The target is a DUF2203 family protein from Chloroflexota, and the sequence used here may represent one domain of it.

Target sequence: MASEAKTMAVPRADVLRRLDRLIAEMSAVREELSRLEVARPPSAQVVEWAQKVNAAINDQTLSPEERMEVINSVPAPLRHAVAAECYRTNENVTFGWAATIAGVLSFEVPDLLRAHGVEPEFA

The binder is a 122-residue nanobody (VHH) with the starting sequence: EVQLQASGGGFVQPGGSLRLSCAASGSTFDINIIGWFRQAPGKEREFVSAIQIYGSGTSYYADSVKGRFTISRDNSKNTVYLQMNSLRAEDTATYYCAPEDAPYRRNRYDYWGQGTQVTVSS

Predicted structure:
Amino acid sequence: MASEAKTMAVPRADVLRRLDRLIAEMSAVREELSRLEVARPPSAQVVEWAQKVNAAINDQTLSPEERMEVINSVPAPLRHAVAAECYRTNENVTFGWAATIAGVLSFEVPDLLRAHGVEPEFA
Amino acid sequence: EVQLQASGGGFVQPGGSLRLSCAASGSTFDINIIGWFRQAPGKEREFVSAIQIYGSGTSYYADSVKGRFTISRDNSKNTVYLQMNSLRAEDTATYYCAPEDAPYRRNRYDYWGQGTQVTVSS
Repeated sequence: MASEAKTMAVPRADVLRRLDRLIAEMSAVREELSRLEVARPPSAQVVEWAQKVNAAINDQTLSPEERMEVINSVPAPLRHAVAAECYRTNENVTFGWAATIAGVLSFEVPDLLRAHGVEPEFA
Repeated sequence: EVQLQASGGGFVQPGGSLRLSCAASGSTFDINIIGWFRQAPGKEREFVSAIQIYGSGTSYYADSVKGRFTISRDNSKNTVYLQMNSLRAEDTATYYCAPEDAPYRRNRYDYWGQGTQVTVSS
């Protein structure tokens, strides 16, 4: 009785295993798509702003207010991308500087960097 | 090198108020955001509030303190204040001021110092 009744259970169990595999494949594709979305190179405008901001951060003759004036000149829609590019290209840009450029808190910086294809480095 | 000194703690009844001070001295070259953190015995240190000390002066708050705590700065005195109102027992902790990114800084220097004790007694 149990072995014959399980003839229908074998096809059902196979279908359930296939469903589990499909779900896993969908999750992997979703993750891959997320990585592709953050792999785009920065625009020329982002690169130009990042160069200006990096110069201001690296110039120790500037006052803190002068440096912030440069940072706050970055157009609001570009600030996250510029922060990520500055972090990628300038050793002096810490999580704190990236947060300042982007207008966020430092705990938000790792996700912000990953969204722009930049891997955060933790101490 | 910057030094940040927290002060102003004490004992207060629930519903009471306290104002903490964070005095900055030395070089603030790489610090734009000063944060308040707190740690109760047996718990991990947690973020409380932060303020940009140059530029716009934007303020940030943990959800648990929004509407009760107010952070401010007085750059003429190189000091940041945390006004704590409607205090609750769960606000009891040692409060520290530090660069906002201190949890992520590479060096092993202890930015946390002594802190200042806040005790809200039932």

Residues are numbered sequentially along each chain, not by an antibody scheme. The site on the target combines helical residues (P64, E65, R67, M68, N72, F95, G96, W97, T100, S106 and F107) with loop residues (T94, G103, V104, L105, F122 and A123). The starting nanobody meets it with all three CDR loops and with framework residues F47 and Y60.

Each step makes substitutions in the best design so far, called the parent, and is compared with it. All structures and outcomes are computed, and none has been confirmed by experiment.

## Step 1: Positions 29 and 101

With F29->I + D101->A, binding is expected to fall sharply relative to the parent. In the parent, F29 of CDR1 lies against target Q60 and R67, while D101 of CDR3 hydrogen bonds to the backbone of target G96. Alanine cannot make that bond, and isoleucine offers less surface than phenylalanine. The variant cannot be placed reliably on the target, and either substitution could be responsible.

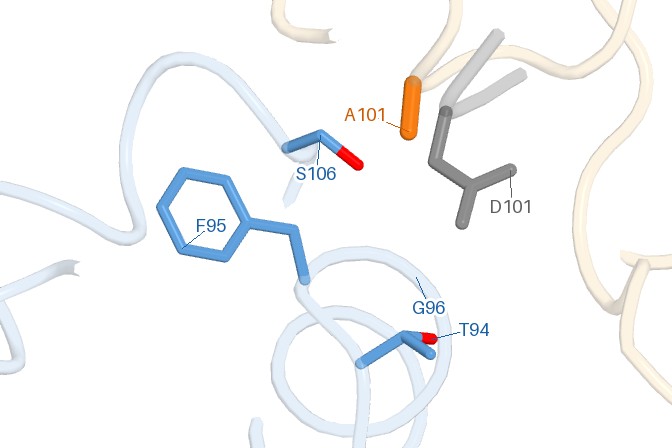
D101->A beside target T94, F95, G96 and S106, with the old side chain in gray, the new one in orange and target residues in blue. Only one of the repeated predictions is pictured each time, with dashes for its possible hydrogen bonds; the discussion ignores those that don't recur across predictions.

## Step 2: Position 100

The E100->W variant is predicted to lose much of its affinity. E100 in CDR3 rests against target L105 and S106 and hydrogen bonds to both the backbone and the side chain of that serine. Tryptophan replaces the carboxylate with a bulky ring that cannot accept those bonds, which probably explains why no dependable complex emerges.

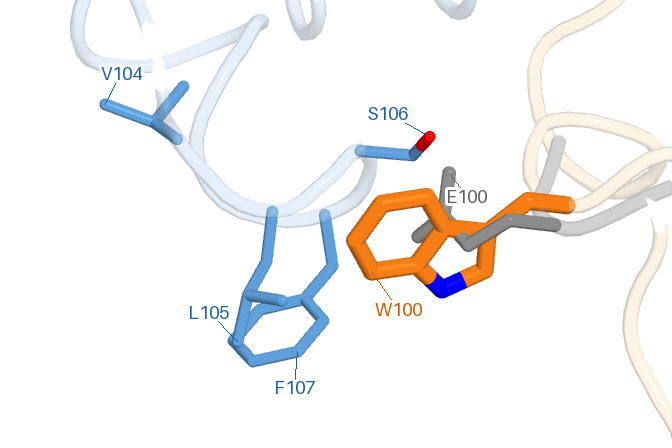
E100->W with target V104, L105, S106 and F107.

## Step 3: Position 104

The Y104->N variant shows reduced binding in the prediction. Y104 of CDR3 sits among target F95, S106, F107 and F122, a largely aromatic patch. The variant's placement is uncertain, but a small polar amide would be expected to cover these phenylalanines poorly.

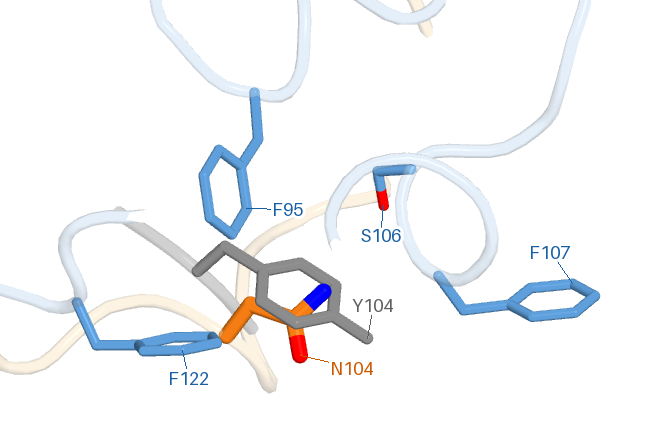
Y104->N with target F95, S106, F107 and F122.

## Step 4: Positions 50 and 55

A50->K + G55->A is a large predicted regression from the parent. Both CDR2 residues make only marginal contact beforehand, A50 with target L105 and G55 with target M68 and N72. Lysine may crowd a charge against the leucine, or alanine may not fit where glycine does. The variant has no trustworthy bound structure, and the two effects cannot be separated.

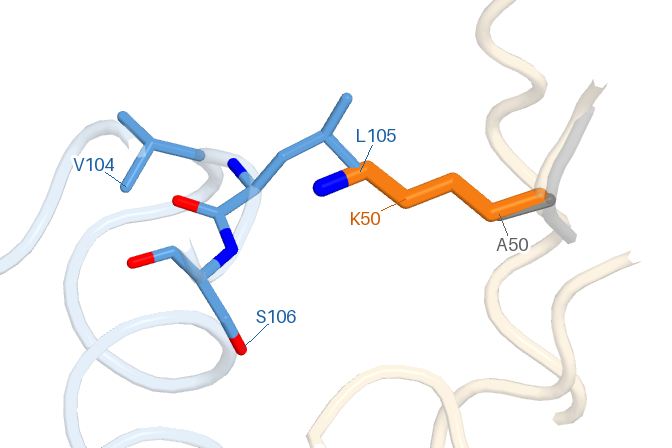
A50->K near target V104, L105 and S106, with the variant laid onto the parent's pose.

## Step 5: Position 101

D101->E gives a worse binder, as computed. Like aspartate, the longer glutamate contacts target G96 and bonds to its backbone. It also adds a hydrogen bond to target T94, and binder R106 gains a backbone-to-backbone bond with target A123. These contacts do not explain the decline, a reminder that extra hydrogen bonds need not make a better design.

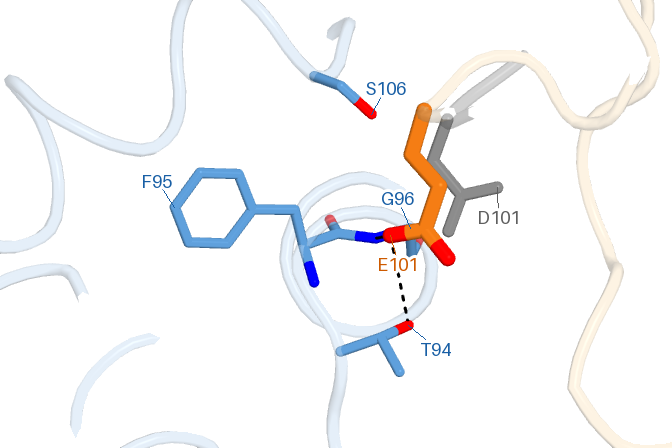
D101->E with target T94, F95, G96 and S106.

## Step 6: Positions 30 and 104

Once D30->T + Y104->S is introduced, binding is expected to decrease greatly. D30 of CDR1 only grazes target W97, whereas binder Y104 covers the target's phenylalanine patch. No convincing pose is found for the variant. Loss of the ring is a plausible cause, in line with step 3, although the threonine may also contribute.

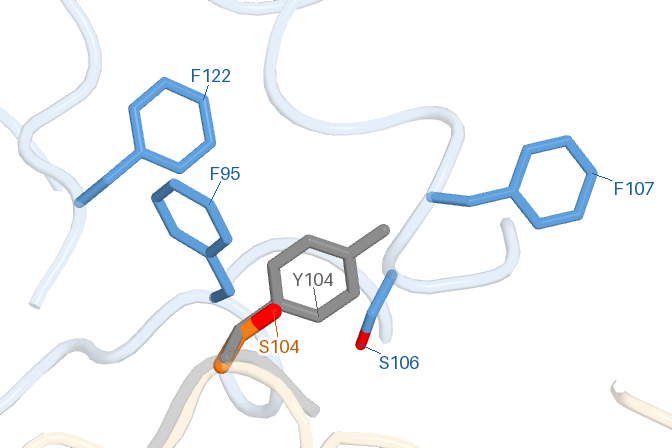
Y104->S near target F95, S106, F107 and F122, with the variant laid onto the parent's pose.

## Step 7: Positions 54 and 104

The Y54->W + Y104->W variant loses predicted affinity. In CDR2, Y54 lies on target P64 and E65, and tryptophan keeps the proline but trades E65 for M68. Binder W104 retains the tyrosine's partners, and binder R106 gains a salt bridge to target E121. The shift in CDR2 may be the costly part, but this pair alone cannot establish that.

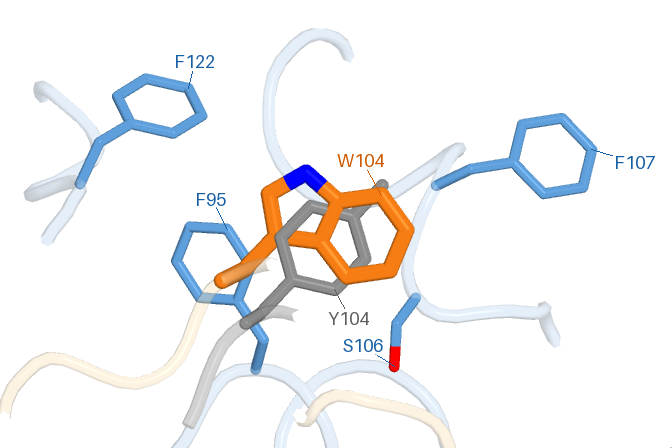
Y104->W with target F95, S106, F107 and F122.

## Step 8: Position 32

The N32->Y variant shows improved modelled binding and becomes the parent. N32 in CDR1 contacts target M68 and T100. Tyrosine instead spans target P64, M68 and W97 and hydrogen bonds to target R67, so a ring with a polar tip appears to suit this hydrophobic surface and its charged edge.

Other contacts adjust as well. Binder Y54 reaches target M68, and framework Y60 meets target G103 and bonds to its backbone, while binder D101 loses its bond to target G96.

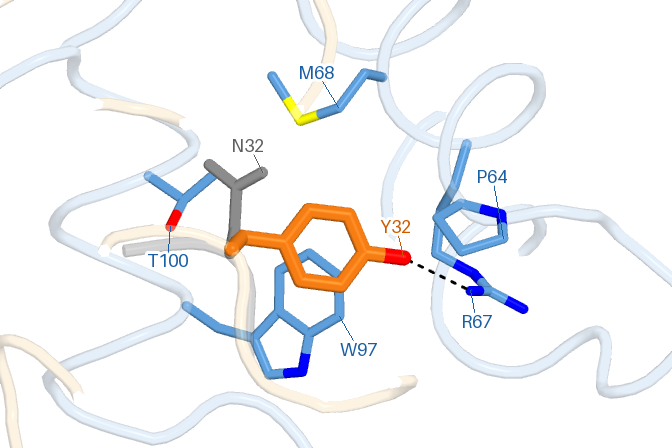
N32->Y with target P64, R67, M68, W97 and T100.

## Step 9: Position 104

Y104->W brings essentially no predicted change and is not carried forward. In this parent, the tyrosine contacts target F95, S106 and F107. Tryptophan keeps these, reaches target F122 and hydrogen bonds to target S106, while binder Y60 loses its bond to target G103. The patch seems to accept a larger ring without rewarding it. This points toward Y54->W as the liability in step 7, although the parents differ.

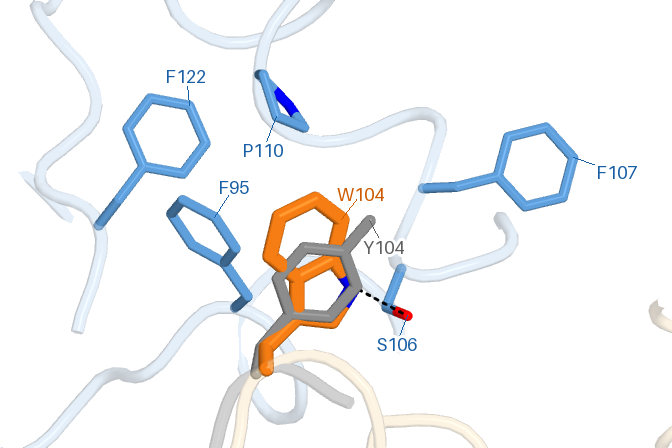
Y104->W with target F95, S106, F107, P110 and F122.

## Step 10: Positions 54 and 101

Y54->W + D101->F makes a far worse binder in the prediction. The parent's Y54 covers target P64, E65 and M68, and its D101 sits against target G96. Both replacements are larger, and phenylalanine also puts a nonpolar ring where an acid approaches the target backbone. Crowding is plausible, but the variant's pose is too uncertain to show it.

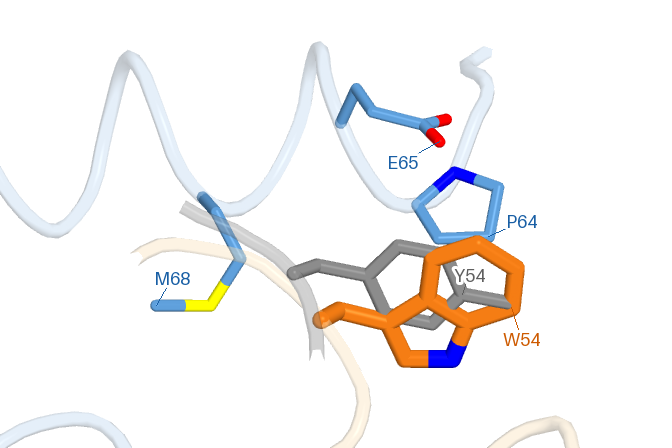
Y54->W with target P64, E65 and M68.

## Step 11: Position 54

With Y54->L, binding is expected to drop steeply relative to the parent. Leucine touches the same target residues as tyrosine, namely P64, E65 and M68, yet framework Y60 loses contact with target G103 and V104. The flat tyrosine ring may help seat the nanobody in a way that a branched side chain cannot, with consequences beyond its own neighbors.

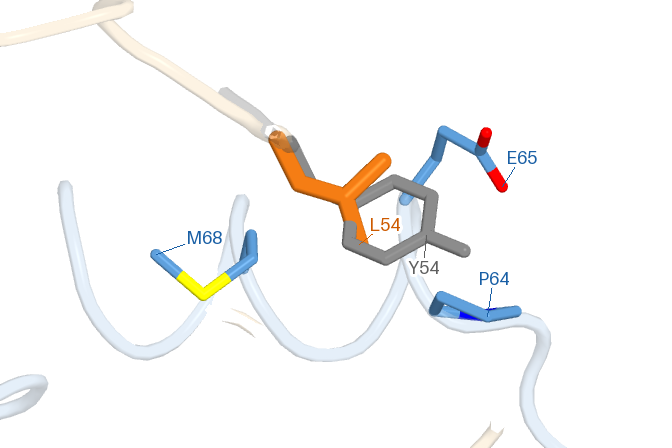
Y54->L with target P64, E65 and M68.

## Step 12: Positions 33 and 54

The I33->Q + Y54->K variant suffers a large loss of computed affinity. Position 33 in CDR1 stays peripheral, brushing target T100 and V104 and now also A99. Binder K54 holds only target P64, giving up M68 and even the oppositely charged E65. Binder Y32 also loses its hydrogen bond to target R67. A poorer fit along this helix is a likely cause, though neither substitution is tested alone.

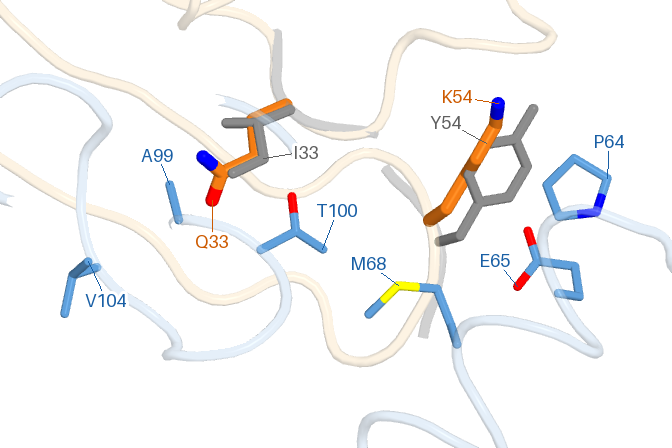
Y54->K + I33->Q with target P64, E65, M68, A99, T100 and V104.

## Step 13: Positions 29 and 104

The F29->N + Y104->F variant shows stronger predicted binding, and both substitutions are carried forward. Binder F29 has no consistent target contact in this parent, whereas asparagine meets target P64. Binder F104 keeps target F95, S106 and F107 and adds F122, while binder Y54 slips off target M68.

Replacing an idle hydrophobic residue with a polar one could help, as could removing a hydroxyl from among the phenylalanines. The gain cannot be assigned to either.

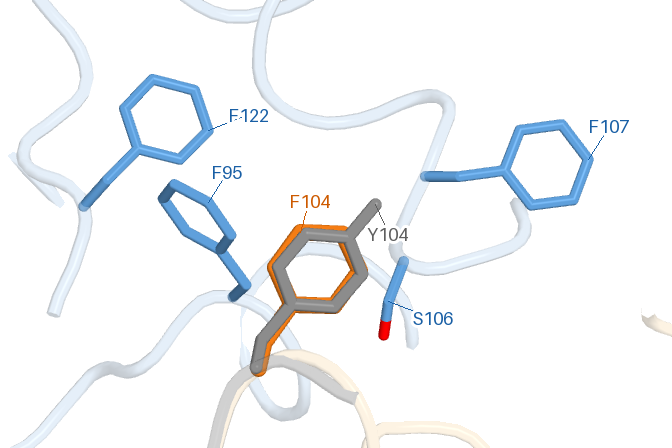
Y104->F with target F95, S106, F107 and F122.

## Step 14: Positions 53 and 104

I53->K + F104->N is a major regression from the parent in modelled binding. I53 of CDR2 lightly touches target E65, and lysine forms no lasting contact despite its complementary charge. Binder N104 retains only target F95, leaving S106, F107 and F122. That retreat agrees with step 3, although the lysine may add to the penalty.

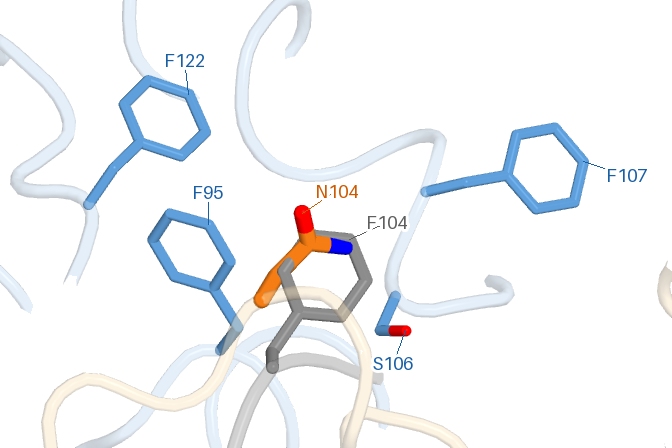
F104->N with target F95, S106, F107 and F122.

## Step 15: Positions 33 and 56

I33->V + S56->D yields a better predicted binder, which becomes the parent. Valine keeps the isoleucine's faint contact with target T100 but not with target V104. In CDR2, aspartate skirts target N72 much as serine does. One substitution trims a side chain and the other adds a negative charge, but the contacts do not explain the gain or show which matters.

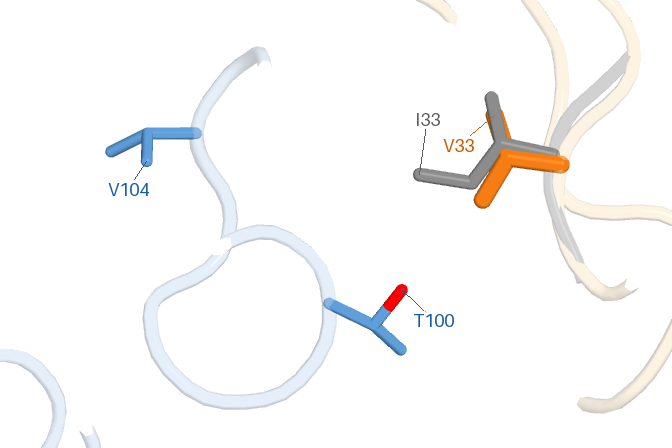
I33->V with target T100 and V104.

## Step 16: Position 32

After Y32->N, which restores the starting residue, binding is expected to decrease. Asparagine contacts target W97 and T100, but gives up the tyrosine's contact with target P64 and M68 and its hydrogen bond to target R67. This mirrors step 8 and supports the value of the tyrosine in a second sequence background.

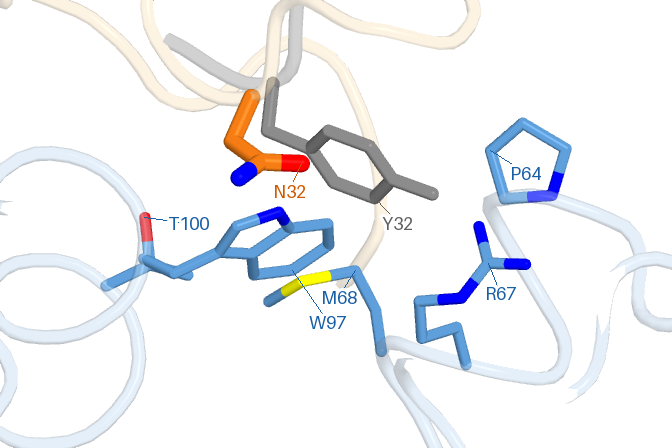
Y32->N with target P64, R67, M68, W97 and T100.

## Step 17: Positions 100 and 104

The E100->T + F104->I variant is predicted to lose a great deal of affinity. In the parent, binder E100 bonds to target S106, and binder F104 lies against target F95, S106 and F107. Threonine is probably too short to reproduce the glutamate's bonds, and isoleucine is hydrophobic but lacks an aromatic face. No reliable binding mode is found, and the share of each substitution is unknown.

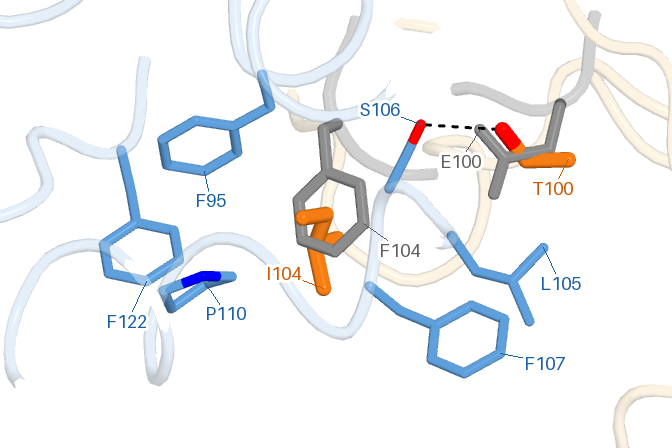
F104->I + E100->T with target F95, L105, S106, F107, P110 and F122.

## The resulting design and what the target favors

The best design is that of step 15, which carries F29->N + N32->Y + I33->V + S56->D + Y104->F. It is predicted to bind far better than the starting nanobody, and its interface is modelled with confidence.

Final sequence: EVQLQASGGGFVQPGGSLRLSCAASGSTNDIYVIGWFRQAPGKEREFVSAIQIYGDGTSYYADSVKGRFTISRDNSKNTVYLQMNSLRAEDTATYYCAPEDAPFRRNRYDYWGQGTQVTVSS

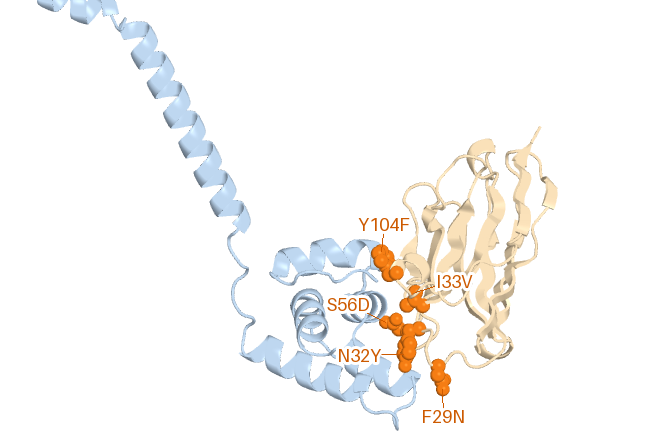
The final complex, with the target in pale blue, the binder in pale orange and the side chains that differ from the start as orange spheres.

In CDR3, the predictions favor glutamate at position 100, bonded to target S106, and an aromatic ring at position 104, against target F95 and F107. Phenylalanine supplies that ring in the best design, and tyrosine and tryptophan perform about equally when compared directly. Every variant with asparagine, serine or isoleucine there fares worse. At binder position 101, beside target G96, aspartate is preferred even to glutamate.

On the target helix bearing P64 to M68, the predictions favor tyrosines at binder positions 32 and 54. Asparagine is inferior at the first and leucine far inferior at the second, where tryptophan and lysine appear only in losing pairs. Binder G55 adds a backbone hydrogen bond to target E65, and framework F47 and Y60 cover target L105, although neither framework residue is varied. Binder N29, V33 and D56 are supported only as members of winning pairs.

Overall, the predictions favor aromatic side chains on the target's hydrophobic patches and the original acids near its backbone. They argue against bulky rings in place of those acids, against removing the rings at binder positions 32, 54 and 104, and, more tentatively, against lysine at binder positions 50, 53 and 54.